# Side-chain swaps in a minibinder against an AbiEii/AbiGii toxin family protein

The target was a bacterial nucleotidyl transferase of the AbiEii/AbiGii toxin family.

Target sequence: MLVMTADDMFAHKLTALYERFGKTNRDIYDVWFFLKNRFPINKAIVEQRSGMDFNDFAERCIQRLETVNNRKILDGIGDLLTASQRDWAKVNLRDETIALLKLRL

Starting minibinder, 66 residues: MTFTVKEVYPTDYGYRALLRDENNEGYIGKLRKDGSLDSKFADENIKDYDAAVAAAKKAVAEYKAQ

In silico complex, binder last:
């Protein structure tokens, strides 16, 4: 049985945000959760999987996040959230994820 | 406590101020267009909250003046 630490899981979620971008917004929410709660990230995993420096990969993630349409951000995750969380996410999730990711650079 | 400014940028409804403390921990200031604080900082455990608010307001004021 494989046991994954939080910093390894965060690294895989960030990689998935990039690789699966446009297929689901759940990866955006999961990355926000790790960022918001100040979880460390295993940068070596990100660099191994992406083939690039962590800051370069994170900036590519930010560029993709900047293309997100807030009106559609709940697609694929809306049923997992309370009404209050959905209202918050439509205004804040994209921009807060970007801001928090910039603070990791 | 001292906060450094990583970035200030406008939003549709105001400004974001990205700050770091002396331990390089990051914080997001959310300010209205008039420079007032829109909401509490996201991190409830921020040390020296008044200093963080002051730094964010100063950063946004300087951004607006350029």
């Amino acid at each position: 049985m494989l046991v994954m630490t939080a910093d390894d899981m965060f690294a895989h979620k960030l990689t998935a945000l990039y690789e699966r971008f446009g297929k689901t917004n759940r990866d955006i929410y999961d990355v926000w959760f790790f960022l918001k709660n100040r979880f460390p990230i295993n940068k070596a995993i990100v660099e191994q999987r992406s083939g690039m420096d962590f800051n370069d990969f994170a900036e590519r993630c930010i560029q993709r996040l900047e293309t997100v349409n807030n009106r559609k951000i709940l697609d694929g995750i809306g049923d997992l959230l309370t009404a209050s969380q959905r209202d918050w996410a439509k205004v804040n999730l994209r921009d807060e994820t970007i801001a928090l990711l910039k603070l990791r650079l | 406590m001292t906060f450094t400014v990583k970035e200030v940028y406008p939003t549709d409804y105001g400004y974001r101020a990205l700050l770091r403390d002396e331990n390089n921990e990051g914080y997001i200031g959310k300010l209205r267009k008039d420079g007032s604080l829109d909401s509490k900082f996201a991190d409830e455990n921020i040390k020296d909250y008044d200093a963080a608010v002051a730094a964010a307001k100063k950063a946004v004021a300087e951004y607006k003046a350029q």

All structures and all changes in binding described here were computed, not measured.

## The binder's sheet and the target helix around Ala99

The first mutant, Leu18Thr, scored far below the starting design. On the binder's second strand, Leu18 had rested against Ala99, Lys102 and Leu103 of a target helix. Threonine reached only Leu103, and the binder's Ile28 also lost its contact with Ala99. A short, polar side chain probably covered this largely nonpolar patch less well than leucine, and new contacts with the target's Val91 and Asn92 did not make up the difference.

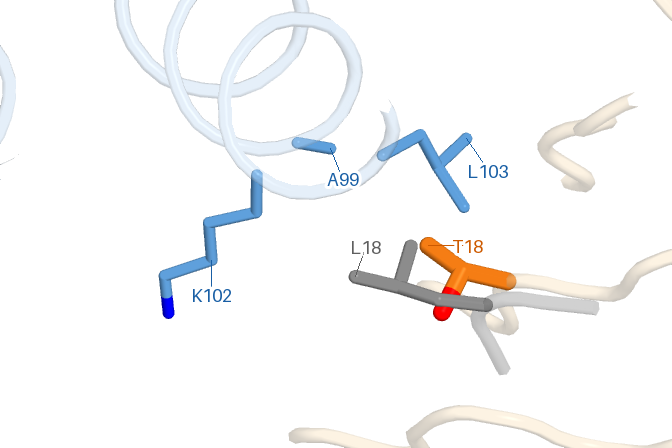
Leu18Thr, with the old side chain in gray, the new one in orange and the target's Ala99, Lys102 and Leu103 in blue. Throughout, dashed lines are the polar contacts of just the one model drawn; the text goes by what most predictions agree on, which may be fewer bonds.

Gly26Ile, Ile28Tyr and Ala42Trp, made together, also scored far below the start. On the third strand, the backbone of Gly26 had hydrogen-bonded to the target's Arg38, while Ile28 lay against its Ala99 and Leu100. On the fourth, the backbone of Ala42 had bonded to the target's Lys36. The mutant could not be placed reliably on the target. Every swap added bulk, so crowding was a plausible cause, but none could be singled out.

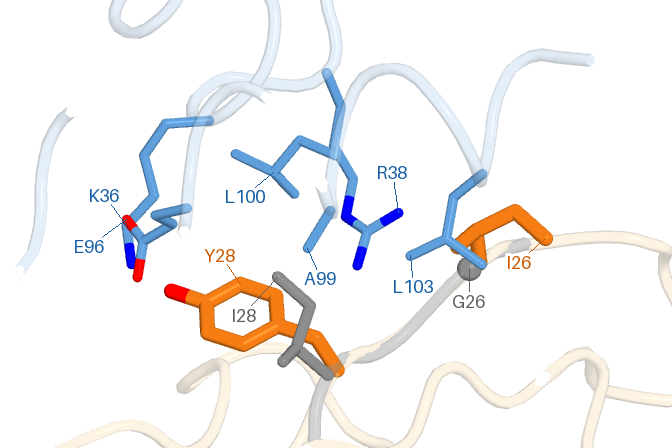
Ile28Tyr and Gly26Ile, laid onto the earlier design's pose near the target's Arg38, Ala99, Leu100 and Leu103.

With Ile28Val alone, the binder scored above the starting design, and this mutant became the best design so far. Valine met the target's Ala99 and Leu100 just as isoleucine had, so the contacts did not explain the gain. Both residues are nonpolar and branched at the beta carbon, which suits a strand. Being one carbon smaller, valine may have fitted more comfortably against the helix.

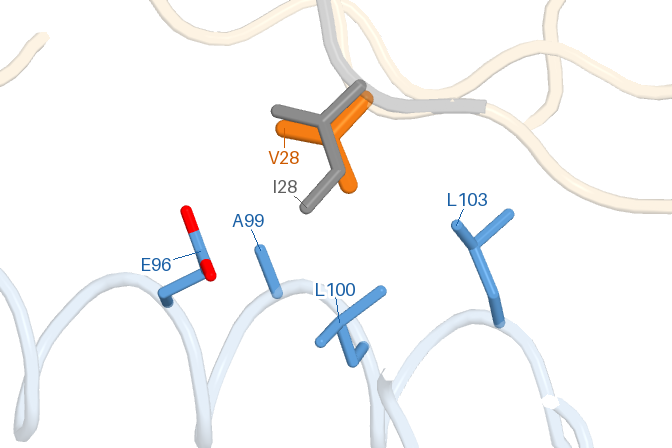
Ile28Val beside the target's Glu96, Ala99, Leu100 and Leu103.

## The third and fourth strands and the target's Lys36

Adding Glu25Asn, Ser39Glu and Lys40Leu gave a mutant that scored above the Val28 design. On the fourth strand, Ser39 had made no lasting contact, whereas Glu39 formed a salt bridge with the target's Lys36, although it also came near the like-charged Glu96. Asn25 gave up the salt bridge from the third strand to the target's Arg38, and position 40 had no steady partner before or after.

The binder also shifted. Its Thr11, Tyr13 and Val28 gained contacts with the target's Asp95, Val91 and Leu103, respectively, while Leu18 left Ala99 and Leu103. The new salt bridge may have favored this placement, though its effect was not isolated. All three swaps were carried forward with Val28 as the best design so far.

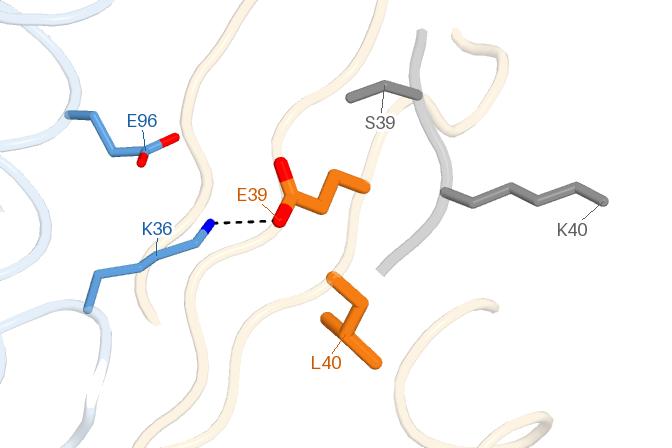
Ser39Glu and Lys40Leu with the target's Lys36 and Glu96.

The combination of Thr11Ser, Gly26Gln and Val28Phe scored far below that design. Thr11, in a binder loop, had leaned on the target's Asp95, Gly26 had only grazed Leu103, and Val28 had fitted against Ala99 and Leu103. No trustworthy arrangement emerged for the mutant, leaving its contacts unknown. One possible reading was that an aromatic ring at position 28 needed more room than the target helix allowed.

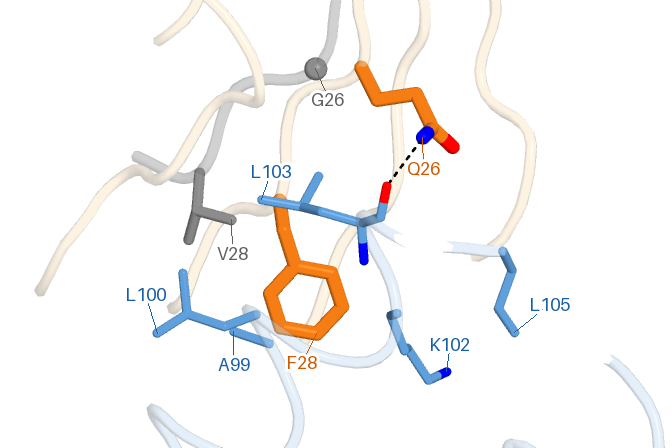
Val28Phe and Gly26Gln near the target's Ala99, Leu100, Lys102, Leu103 and Leu105.

A mutant carrying Val28Phe, Phe41Tyr and Ala42Val scored far below the best design so far. Phe28 touched the target's Glu96 and Ala99 but not Leu103. On the fourth strand, Tyr41 kept phenylalanine's contacts with the target's Lys36, Leu100 and Leu103, reached Arg38 and hydrogen-bonded to the backbone of Leu35. Val42 preserved the backbone bond that Ala42 now made to Arg38.

Elsewhere, the binder's Tyr9 and Arg16 gained hydrogen bonds, but Glu7 and Leu18 stopped packing against the target's Lys102, and Thr11 left Asp95. The added bulk may have disturbed the fit by more than the new polar contacts could repay.

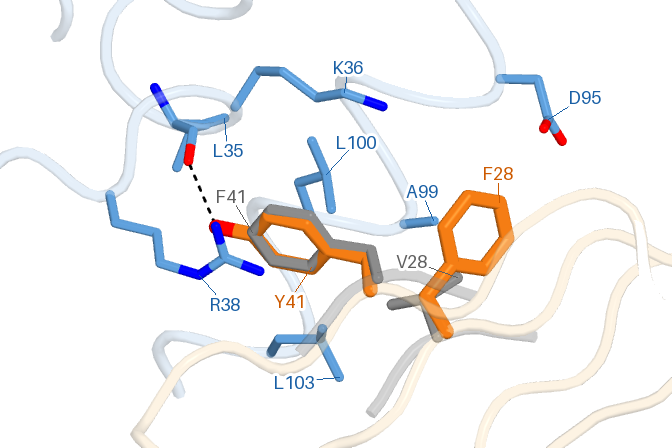
Phe41Tyr and Val28Phe among target residues including Leu35, Lys36, Arg38, Ala99 and Leu103.

## The contacts around the target's Leu103 and the flanking loops

Leu18Met, Tyr27Glu and Asp43Met together scored far below the best design so far. Leu18 had lain along the target's Lys102. Tyr27, on the third strand, had just brushed Leu103, and Asp43, in the loop after the fourth strand, had lightly touched Arg38 and Leu103. The mutant's position on the target was too uncertain to interpret. These swaps changed both shape and charge, and could have affected the binder's own structure as well as the interface.

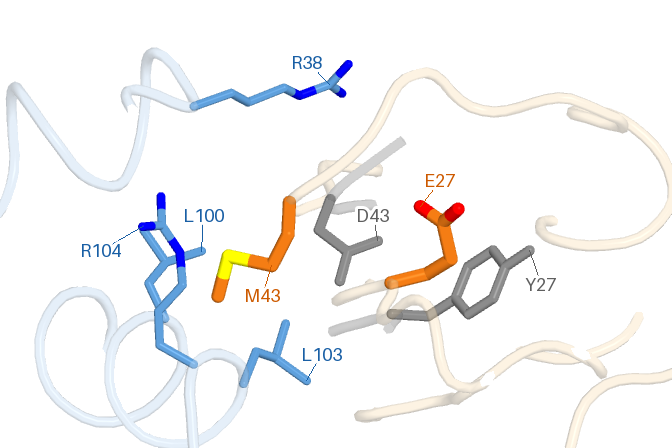
Asp43Met and Tyr27Glu with the target's Arg38, Leu100, Leu103 and Arg104.

Next came Tyr13Leu, Leu18Gln and Phe41Trp, which as a set scored below the best design so far. Leu13 maintained the loop's contact with the target's Val91, and Gln18 stayed on Lys102 while adding a hydrogen bond to the backbone of Ala99. Trp41 kept Leu100 but traded Lys36 and Leu103 for Glu96, and the binder's Val28 came away from Ala99. Again, new hydrogen bonds seemed a poor exchange for nonpolar packing, though the share of each swap was unknown.

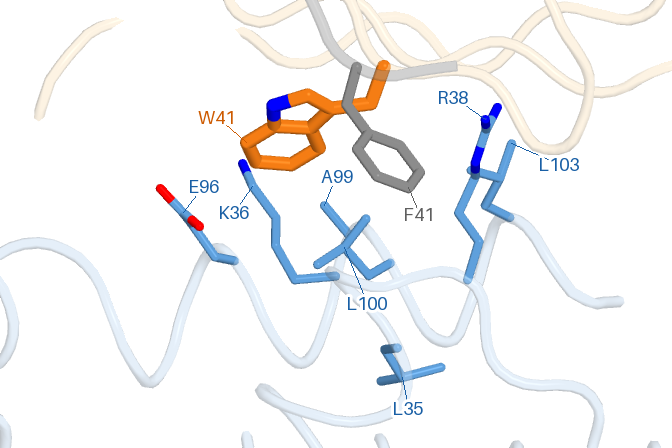
Phe41Trp among target residues including Lys36, Glu96, Leu100 and Leu103.

When Asp12Phe, Lys30Val and Asp43Glu were combined, the mutant scored far below the best design so far. The loop residues Asp12 and Asp43 had made only glancing contact, the former with the target's Asn70 and the latter with Arg38 and Leu103. Lys30, on the third strand, had hydrogen-bonded to the target's Asn92, which a valine side chain cannot do. That loss may have contributed, but without a dependable model of the complex the cause remained open.

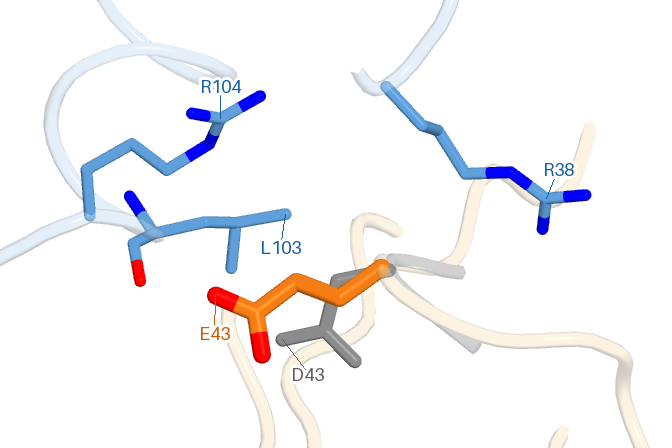
Asp43Glu beside the target's Arg38, Leu103 and Arg104.

## The fourth strand, its loop and the target's Arg38

The single swap Asn45Asp scored about level with the best design so far and was not kept. Asn45, in a binder loop, had scarcely reached the target's Arg38, while aspartate formed a salt bridge with it. Charged groups near the surface interact well with water, and pairing them costs some of that hydration, which may be why the bridge brought no clear predicted gain.

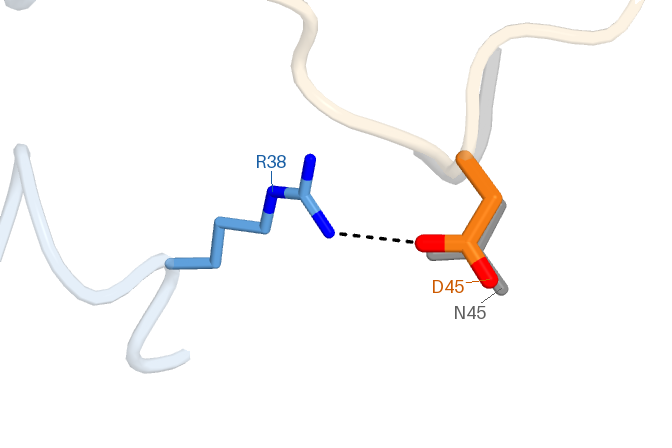
Asn45Asp and the target's Arg38.

Asp43Lys scored below the best design so far. In place of aspartate's light contact with the target's Arg38 and Leu103, lysine lay against Arg104. The binder's Arg16 gained a salt bridge with the target's Glu96, while Glu7 lost its packing against Lys102. A positive charge near the target's arginines was plausibly unfavorable, although losing the aspartate may have mattered in itself.

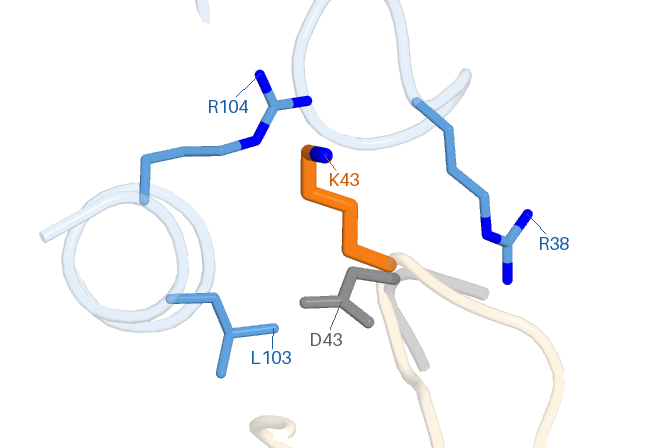
Asp43Lys with the target's Arg38, Leu103 and Arg104.

On its own, Ala42Gln scored far below the best design so far. The backbone at this fourth-strand position bonded to the target's Arg38 with either residue, so the contacts offered no explanation. The longer side chain may have been hard to accommodate within the binder itself.

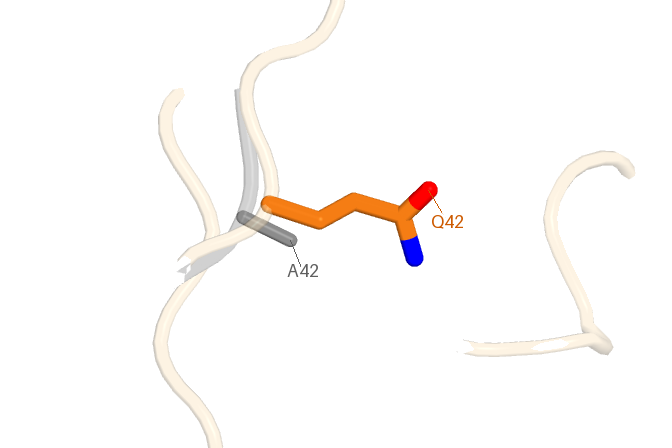
Ala42Gln, with no target residue near enough to be drawn.

The mutant combining Thr11Arg, Val28Phe and Phe41Leu scored far below the best design so far. Each swap replaced a packing residue: Thr11 had met the target's Asp95, Val28 its Ala99 and Leu103, and Phe41 its Lys36, Leu100 and Leu103. The prediction yielded no convincing placement. Enlarging one central side chain while shrinking another may have spoiled the match of the two surfaces, although the arginine could also have played a part.

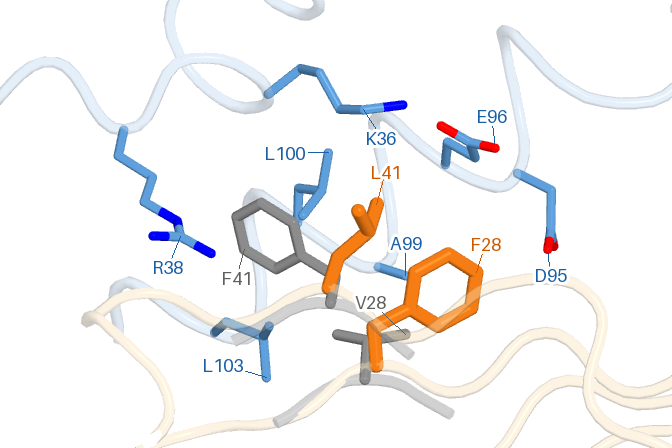
Phe41Leu and Val28Phe among target residues including Lys36, Ala99, Leu100 and Leu103.

With Asp43Ile as its only swap, the next mutant scored far below the best design so far. Aspartate had made only marginal contact with the target's Arg38 and Leu103, yet with isoleucine the binder could no longer be positioned with any certainty. Such slight contacts did not account for so large a drop. A short, acidic side chain may have supported the loop's shape or complemented the nearby positive charge in ways a branched, nonpolar one could not.

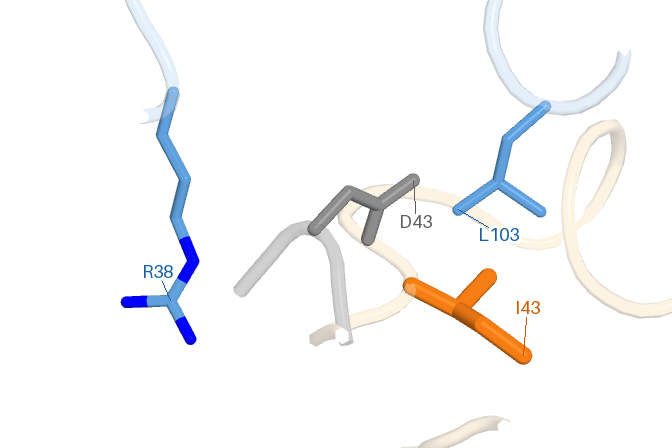
Asp43Ile, laid onto the earlier design's pose beside the target's Arg38 and Leu103.

Thr2Lys, Glu39Ser and Leu40Lys, the latter two restoring starting residues, together scored far below the best design so far. Binder positions 2 and 40 had no lasting target contact in either form, but Ser39 lost the salt bridge to the target's Lys36. The binder shifted, and Leu18 regained the target's Ala99 and Leu103, while Thr11 left Asp95, Tyr13 left Val91 and Val28 left Leu103. This reversal of the earlier changes supported the idea that Glu39, Leu40 or both set the binder's placement, though an effect of Lys2 could not be excluded.

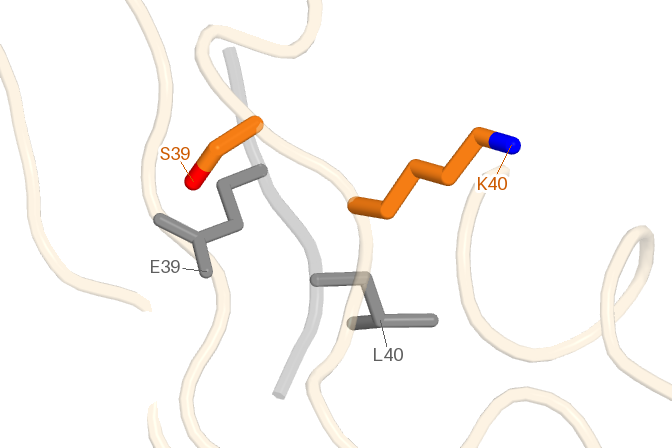
Glu39Ser and Leu40Lys, with the old binder laid onto the new pose and no target residue near enough to be drawn.

Ala42Val, this time alone, scored far below the best design so far. As with glutamine, the backbone hydrogen bond to the target's Arg38 survived, and the contacts left the drop unexplained. Since a polar and a nonpolar replacement fared alike, size seemed the likelier constraint. This swap might also have accounted for much of the earlier result with Val28Phe and Phe41Tyr.

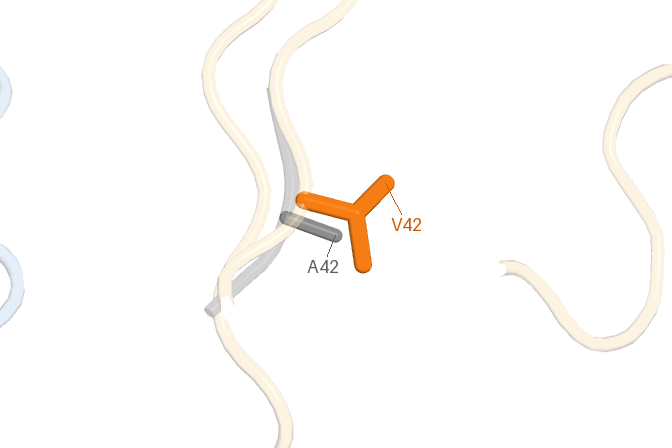
Ala42Val, with no target residue within drawing range.

## The whole interface

The best design overall carried Glu25Asn, Ile28Val, Ser39Glu and Lys40Leu. It scored far above the starting design, and its interface was predicted with confidence.

Final sequence: MTFTVKEVYPTDYGYRALLRDENNNGYVGKLRKDGSLDELFADENIKDYDAAVAAAKKAVAEYKAQ

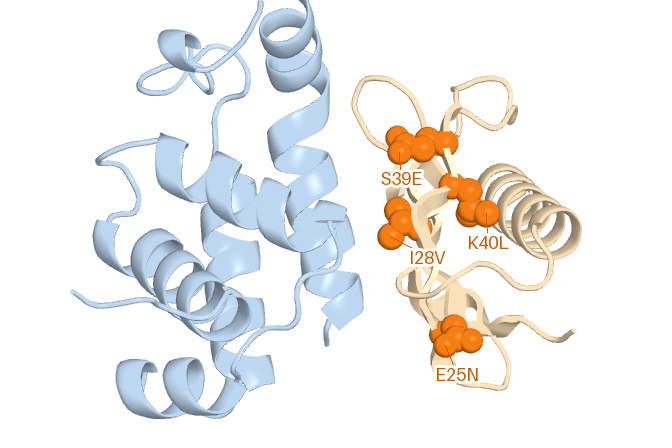
The whole final complex, with the target in pale blue, the binder in pale orange and the side chains that differ from the start as orange spheres.

The predictions favored a closely fitted nonpolar center, with the binder's Val28 against the target's Ala99 and Leu103, Phe41 against Lys36, Leu100 and Leu103, and Leu18 along Lys102. Valine at position 28 was the only swap shown to help by itself. In a binder loop, Thr11 and Tyr13 extended the packing to the target's Asp95 and Val91.

Around that center, the favored design paired acidic side chains with target lysines, Glu7 with Lys102 and Glu39 with Lys36, although Glu39 was never tested apart from Leu40. The binder's long, basic Arg20 and Lys30 supplied hydrogen bonds to the Leu103 backbone and to Asn92. Near the target's Arg38, the predictions preferred a small alanine at position 42, bonding through its backbone, and aspartate at 43.

The changes to avoid on this evidence were threonine at binder position 18, larger residues at 42, and lysine or isoleucine at 43. Aromatic residues at 28 and replacements of Gly26 or Phe41 also appeared only in lower-scoring mutants, but always alongside other swaps. An extra hydrogen bond or salt bridge was not in itself enough to improve predicted binding.